# Substitutions in an antibody Fv against a DUF5640 domain-containing protein

The target, from an unclassified Oribacterium, had this sequence: MEDLEGLWSIDEITSYRFKKNGTGALVLPEHSYSFTYTLEEDILEMDFEKEKLRDSTFKVSVVDGVMNLQCLDEFFENEFVLEKSED

The starting Fv had these VH and VL chains: VH: EVQLVESGGGVVQPGGSLRLSCVASGFKFRVHNMNWVRQAPGKGLEWVAFVGNTGKQKYYAESVRGRFTISRDDSKNTVFLQMDSLRPEDTAIYYCAKELPFPDTGWGLNVLNHWGQGTLVTVSS VL: QSALTQPASVSGSPGQSITISCTGTSSDVGDFDFVSWYRQHPGEAPKAIIFDTDVRLSGISNRFSGSKFGNTASLTISGLQAEDEADYYCAALGGGFRVLFGGGTKVTVL

Computed backbone of the complex, before any changes:
Amino acid sequence: MEDLEGLWSIDEITSYRFKKNGTGALVLPEHSYSFTYTLEEDILEMDFEKEKLRDSTFKVSVVDGVMNLQCLDEFFENEFVLEKSED
Amino acid sequence: EVQLVESGGGVVQPGGSLRLSCVASGFKFRVHNMNWVRQAPGKGLEWVAFVGNTGKQKYYAESVRGRFTISRDDSKNTVFLQMDSLRPEDTAIYYCAKELPFPDTGWGLNVLNHWGQGTLVTVSS
Amino acid sequence: QSALTQPASVSGSPGQSITISCTGTSSDVGDFDFVSWYRQHPGEAPKAIIFDTDVRLSGISNRFSGSKFGNTASLTISGLQAEDEADYYCAALGGGFRVLFGGGTKVTVL
Repeated sequence: MEDLEGLWSIDEITSYRFKKNGTGALVLPEHSYSFTYTLEEDILEMDFEKEKLRDSTFKVSVVDGVMNLQCLDEFFENEFVLEKSED
Repeated sequence: EVQLVESGGGVVQPGGSLRLSCVASGFKFRVHNMNWVRQAPGKGLEWVAFVGNTGKQKYYAESVRGRFTISRDDSKNTVFLQMDSLRPEDTAIYYCAKELPFPDTGWGLNVLNHWGQGTLVTVSS
Repeated sequence: QSALTQPASVSGSPGQSITISCTGTSSDVGDFDFVSWYRQHPGEAPKAIIFDTDVRLSGISNRFSGSKFGNTASLTISGLQAEDEADYYCAALGGGFRVLFGGGTKVTVL
């Protein structure tokens, strides 16, 4: 089971924060979108508090401070590489 | 600093072809979905095409479907728009624009947060 | 004909507040909860100012605010200044990843 805890940078202004209690946020400089999540083996499911944001399912891997997210929705073949922040 | 620099515009006859390029810098290009938006002289904005960050998902405005092809080359931080069978109504400034990089799947937060300065395409006899 | 309707023009005096409306039909708009707003000064590229109805982009003055009621989104500019004179476009998602822009509103500062 991957340890996702921490702040993970998508780019210079966009990050994901994961907490051990199964909560997290998509973080922007002046705004955030809270979510809850589950991690079963390498399948990450995120459920955003904002009702109209689509819930997200990813295949996740973490190697040497790099998180890879592969979207599992058939219509959304996005892939993201996030780097753990040193805050 | 985020920069998007379009090139490849020019004057062509109806039925001709052009290939636009948009070179990106100042951000992690490969995690961003990219768009082309055009603006005819004195008119409003019209979305033209979308390419997802993996390069696999591509969508087009109905007005250009079958004639235009969007693509990306992540090794060159570049988005392309191949425009074939050009018509006078395709005359416009063509802007390249990036989305905020939301890993959330696609139905909401697709704001175009940075735009290039555009390249002019003129289709006339 | 834009699927998102904006007034062609709105004007105000310096220091006043103005509001630009953006109205969509449900048949053309996939999800009106995610309206964004763009400002375009003459001769320049558009610049995003608000997304997700009311979230300002970094560096955008708090004089700009957004709201929504039903199928109408609104951009309000308070403390109107000369540099606010520009064209303003709303945008929403129209099925798939299509972006629908409003027809634009010219703001004039008197």

Residues are numbered sequentially along each chain, not by an antibody scheme. The structures and effects described here are a structural model's predictions and remain unverified by experiment.

The site lay mostly on the target's strands. VH CDR-H3 reached a hydrophobic patch around target I10, Y16, F58 and F80, while CDR-H2 ran along target F75 to E79. VL met target K50, K52 and L53.

## Round 1: VH N53F and VL D33Q

VH N53 packed on target N78 and hydrogen-bonded to the E79 backbone, while VL D33 formed a salt bridge with target K52. With both substitutions engineered in, the binder was predicted to be a far looser partner than the starting design.

The variant could not be placed reliably and was dropped. Losing two polar links may have been responsible, but their effects could not be separated.

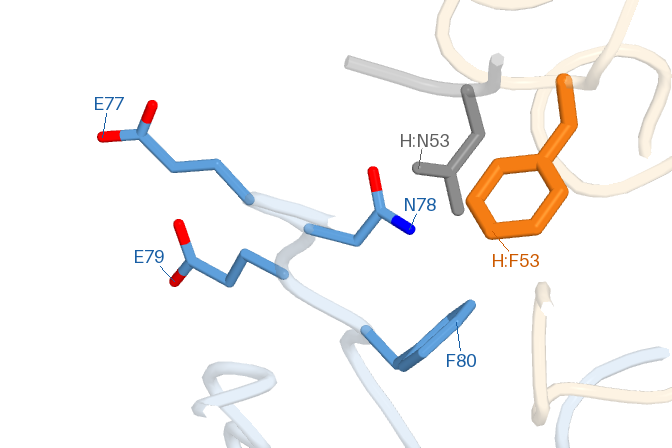
VH N53F beside target E77 to F80, with the old side chain gray, the new one orange and target residues blue. Each close-up shows one of several predicted models, with close polar atoms joined by dashes; the text follows the consensus of the predictions, so the two can differ.

## Round 2: VH T105S and VL D52N

VH T105 grazed target R54. VL D52 packed on and hydrogen-bonded to target Y33, and paired with target K50. The computed result suggested that this variant might well bind far less tightly than the running best.

No dependable binding geometry emerged. Asparagine cannot form a salt bridge, making the lost charge a plausible cause, though T105S was not cleared.

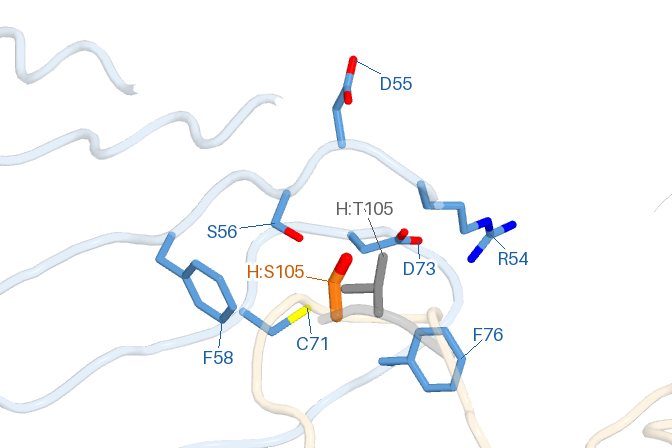
VH T105S with target R54, S56, F58, C71 and F76.

## Round 3: VH P103I and VL D31N

VH P103 sat on target I10, Y16, F58 and F80, while VL D31 only brushed target K52. There was reason to expect stronger binding from this pair, which became the running best.

VH I103 gave up target I10, reached M46 and made a backbone hydrogen bond to Y16. VL N31 had no lasting contact. Replacing proline frees a backbone NH and here added a longer nonpolar side chain, probably explaining the gain, although neither substitution was tested alone.

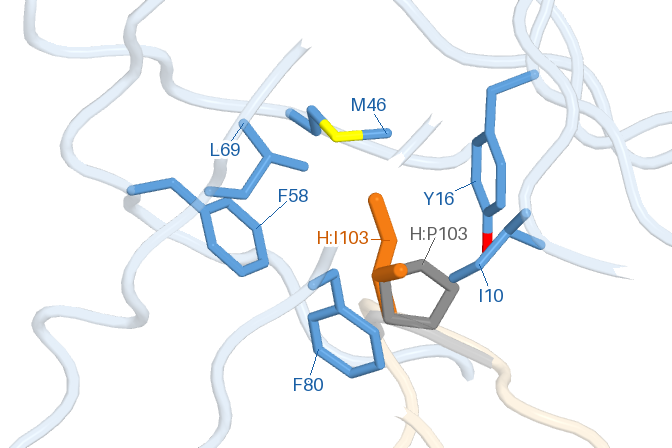
VH P103I among target I10, Y16, M46, F58, L69 and F80.

## Round 4: VH N53D and VL F34L

VH N53 lay against target N78 and E79, and VL F34 covered target K50, K52 and L53. Following these substitutions, the binder was predicted to bind more weakly, so neither was kept.

VH D53 lost the backbone hydrogen bond, and VL L34 retained only target L53. Other contacts shifted too. Aspartate lacks asparagine's hydrogen-bond donor and may have been repelled by target E79, while leucine probably offered the lysines too little surface.

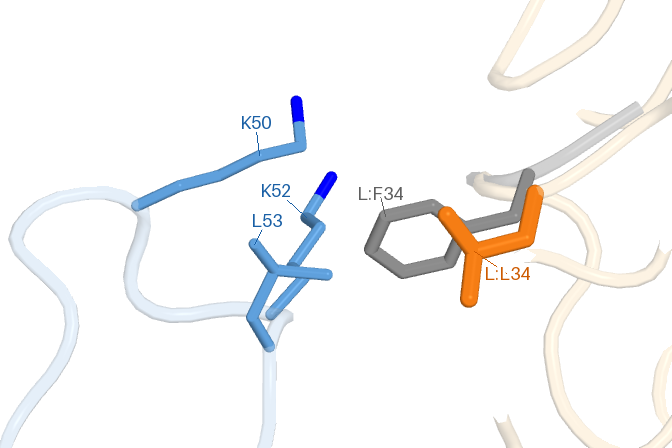
VL F34L beside target K50, K52 and L53.

## Round 5: VL D33Y and VL G96E

VL D33 packed on target K52 and paired with its charge, whereas VL G96 had no regular contact. The binder carrying both substitutions roughly matched the running best in predicted binding and did not replace it.

VL Y33 still packed on target K52, and VL E96 stayed clear. The salt bridge therefore seemed dispensable, at least with a ring lying against the lysine.

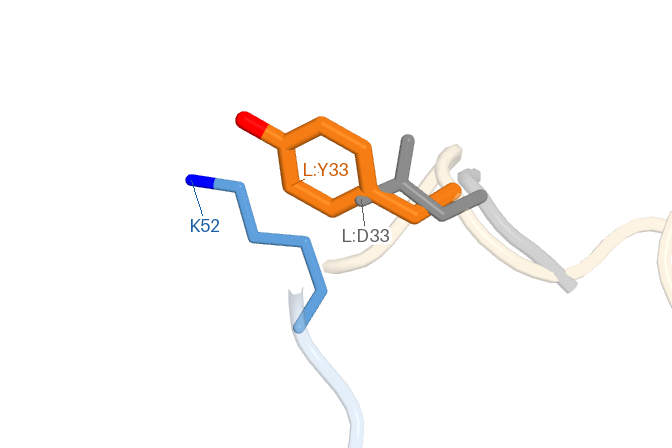
VL D33Y beside target K52.

## Round 6: VH K28I and VH F102L

VH K28 hydrogen-bonded to the backbone of target I10, and VH F102 packed on target L26 and L28. With both replaced, the target was expected to find the binder a looser partner.

VH I28 lost the hydrogen bond and VH L102 kept only target L26. Either loss could have outweighed a new contact between VL S58 and target P29. The running best stood.

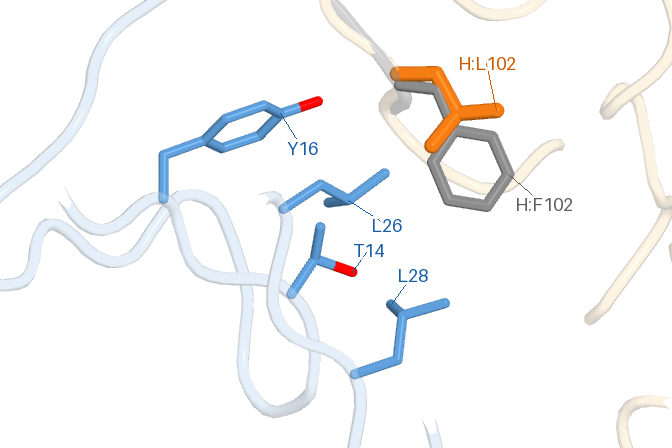
VH F102L with target T14, Y16, L26 and L28.

## Round 7: VH I103L and VH N110Y

VH I103 touched target Y16, M46, F58 and F80, while VH N110 had no consistent contact. This variant was predicted to bind more tightly and became the running best.

VH L103 kept the backbone bond to target Y16 and traded M46 for I10, L69 and L82. VH N33 and N53 gained hydrogen bonds to target N78. Leucine branches farther from the backbone than isoleucine and probably fitted the patch better, though an indirect effect of VH Y110, still off the target, remained possible.

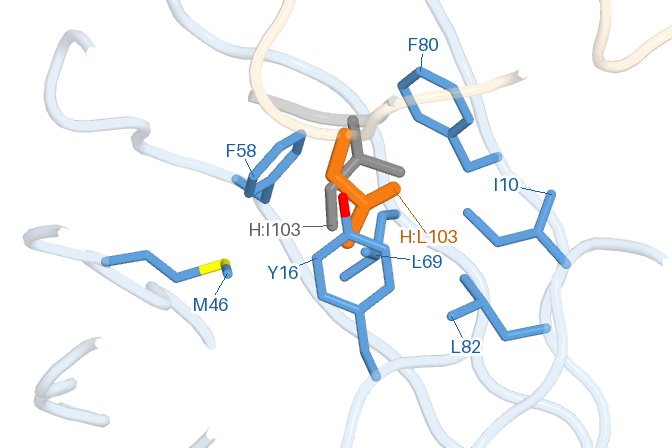
VH I103L among target I10, Y16, M46, F58, L69, F80 and L82.

## Round 8: VH L103E and VL R56K

VH L103 filled the target's hydrophobic patch, while VL R56 made no sustained contact. There was reason to expect far weaker binding from these substitutions, and they were discarded.

The complex had no trustworthy arrangement. Burying a carboxylate among nonpolar side chains is costly, so L103E was the likelier cause.

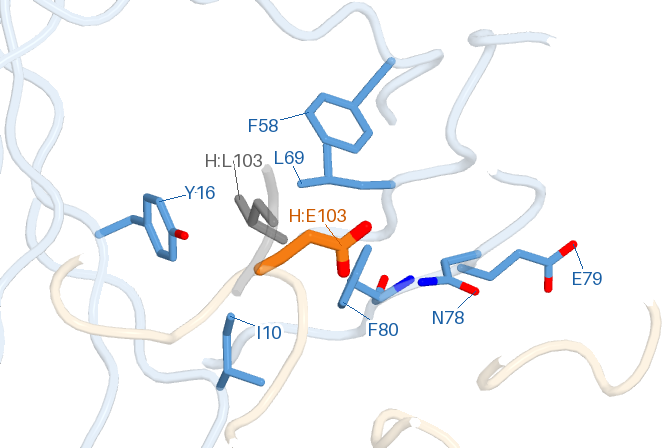
VH L103E, laid onto the earlier design's pose, with target I10, Y16, F58, L69 and F80.

## Round 9: VH R30G and VH L103K

VH R30 packed on target V81, and VH L103 occupied the patch. Following these substitutions, modelled binding was weaker and the running best stood.

VH G30 lost its contact. VH K103 touched target Y16, S56, F58 and F80 but not I10, L69 or L82. Lysine's methylenes probably preserved some packing, while its charged tip suited the patch poorly.

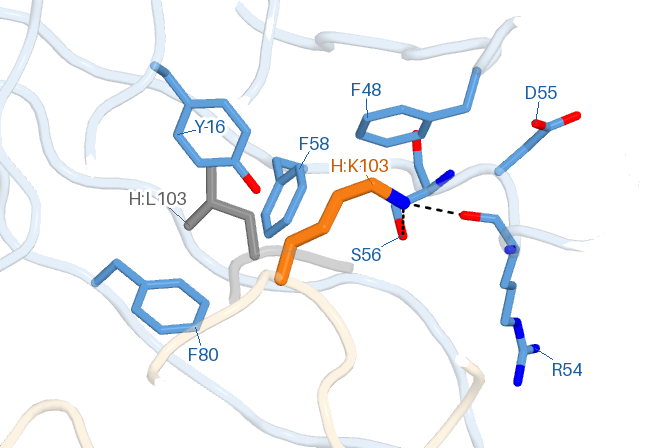
VH L103K with target Y16, F48, S56, F58 and F80.

## Round 10: VH F102W and VL R56N

VH F102 rested on target L26 and L28, and VL R56 lay off the interface. The binder carrying this pair underperformed the running best in predicted binding and was set aside.

VH W102 kept target L26 and exchanged L28 for F48 and L53, while VL N56 remained out of contact. VH R30 left target V81, and VH Q57 lost its bond to the target E77 backbone. The larger ring may have nudged the binder out of position.

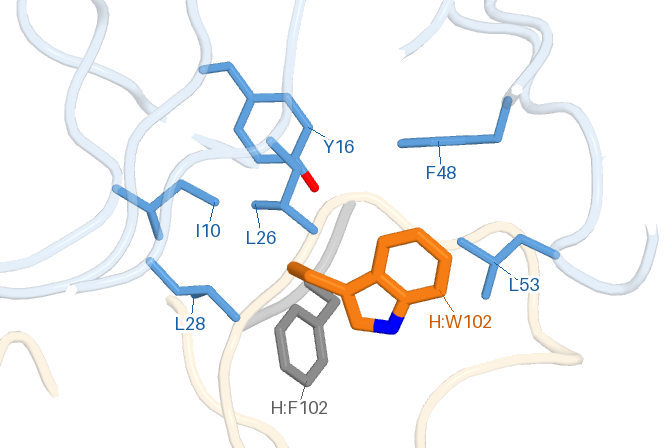
VH F102W with target L26, L28, F48 and L53.

## Round 11: VH Y59W and VH L100G

VH Y59 skimmed target F75, and VH L100 packed on target I13. With these substitutions built in, the binder was expected to be a looser partner, so the running best stood.

Neither new residue held a contact, and VH N33 and N53 lost their hydrogen bonds to target N78. Glycine removed a side chain and may also have loosened CDR-H3.

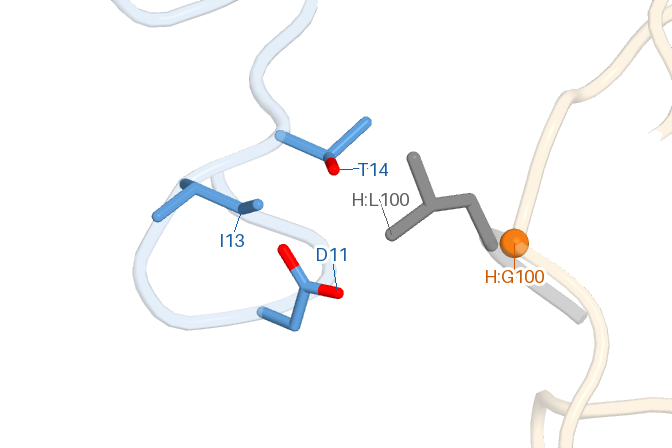
VH L100G beside target D11, I13 and T14.

## Round 12: VH G52V and VL F51K

VH G52 lay at the edge of target N78, and the framework residue VL F51 packed on target L28. By prediction, this variant might well bind far less tightly, and it was dropped.

Its position on the target was unresolved. Valine may have crowded CDR-H2, or lysine may have spoiled a nonpolar contact.

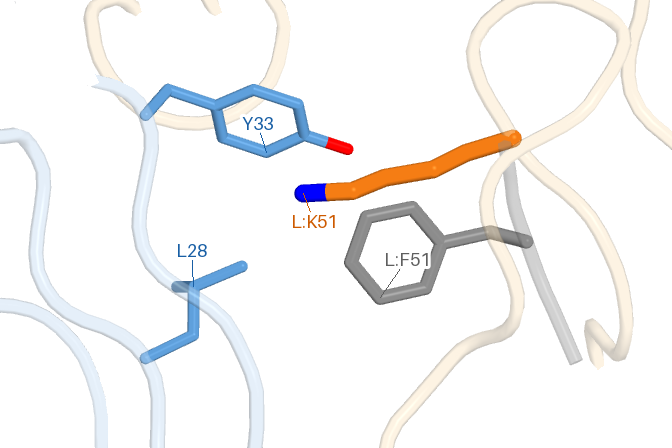
VL F51K beside target L28 and Y33.

## Round 13: VH Y59W and VH L109V

VH Y59 was only just touching target F75, while VH L109 packed on target Y33 and L53. There was reason to expect weaker binding from this pair, and it was not kept.

VH V109 kept both partners and VH W59 had none. VH Q57 lost its bond to the target E77 backbone, but new contacts appeared elsewhere, leaving no clear explanation. Y59W had now featured in two setbacks, never alone.

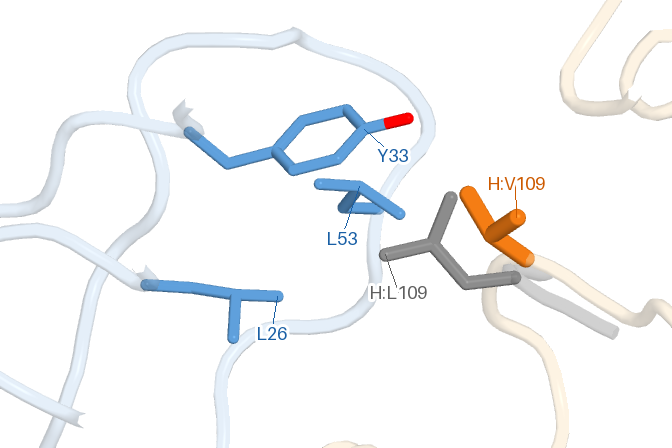
VH L109V with target L26, Y33 and L53.

## Round 14: VH N33R and VH L103W

VH N33 hydrogen-bonded to target N78, and VH L103 was seated in the patch. Following these substitutions, the binder was predicted to bind far more weakly, and both were discarded.

VH R33 made no lasting contact. VH W103 reached target L26 and F48 and hydrogen-bonded to S56 and N78, but left I10, F58, L69 and L82. VH N53 and Q57 also lost contacts. Tryptophan was probably too bulky for leucine's place, though arginine may have contributed by disturbing CDR-H2.

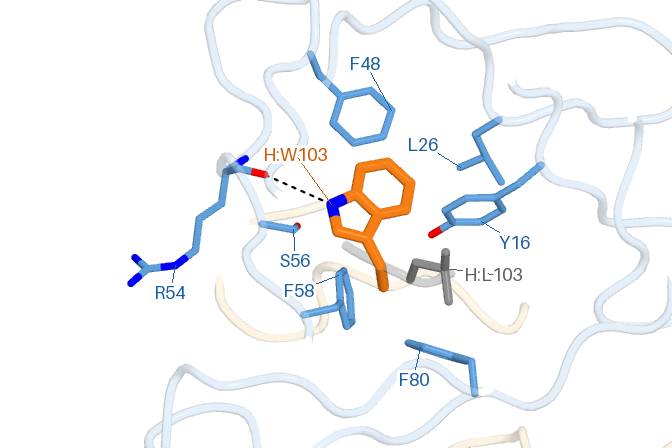
VH L103W with target Y16, L26, F48, S56, F58 and F80.

## Round 15: VH L100Q and VH W107R

VH L100 packed on target I13, and VH W107 on target F76. The binder carrying both substitutions outperformed the running best in predicted binding and replaced it.

VH Q100 hydrogen-bonded to target T14, and VH R107 still packed on target F76. VH T105 gained target F58 and C71, although VH P101 left T14 and VH N53 lost its backbone bond to N78. The new hydrogen bond and a resettled CDR-H3 plausibly helped, but credit could not be divided between the substitutions.

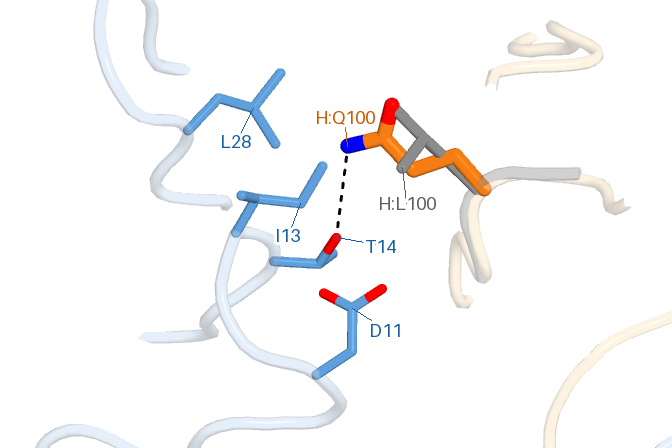
VH L100Q beside target D11, I13, T14 and L28.

## The final design and the target's preferences

The best design overall came from round 15: VH: EVQLVESGGGVVQPGGSLRLSCVASGFKFRVHNMNWVRQAPGKGLEWVAFVGNTGKQKYYAESVRGRFTISRDDSKNTVFLQMDSLRPEDTAIYYCAKEQPFLDTGRGLYVLNHWGQGTLVTVSS VL: QSALTQPASVSGSPGQSITISCTGTSSDVGNFDFVSWYRQHPGEAPKAIIFDTDVRLSGISNRFSGSKFGNTASLTISGLQAEDEADYYCAALGGGFRVLFGGGTKVTVL

It carried VH L100Q, P103L, W107R and N110Y, with VL D31N. Its interface was modelled with confidence, and its predicted binding was far better than at the start.

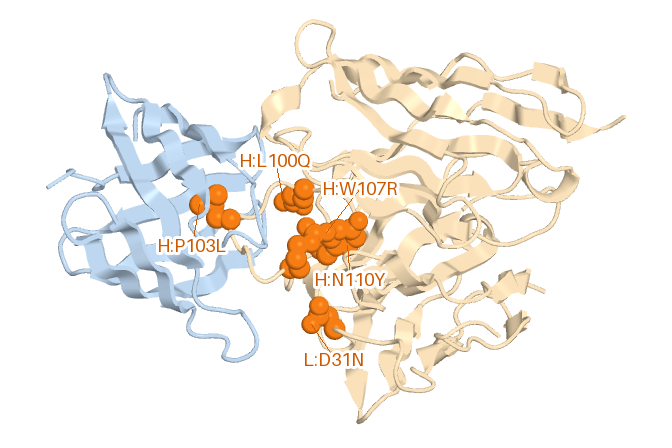
The final complex, with the target pale blue, the binder pale orange and side chains differing from the start as orange spheres.

The predictions favored a medium-sized aliphatic residue, preferably leucine, at VH 103, packed among target I10, Y16, M46, F58, L69 and F80. Around it, they favored phenylalanines at VH 102 and VL 51 against target L28, phenylalanine at VL 34 against target K50 to L53, and leucine at VH 109 against target Y33 and L53.

At the polar edges, they favored VH N53 and Q57 bonding to the backbone of target F75 to E79, VH Q100 to target T14, and VL D52 to target Y33 and K50. VL 33 appeared to accept aspartate or tyrosine, and VH 107 tryptophan or arginine.

The predictions argued against charge or a bulky ring at VH 103, resizing VH F102, glycine at VH 100, and replacing VH N53 or VL D52. Because substitutions always came in pairs, each preference remained an inference.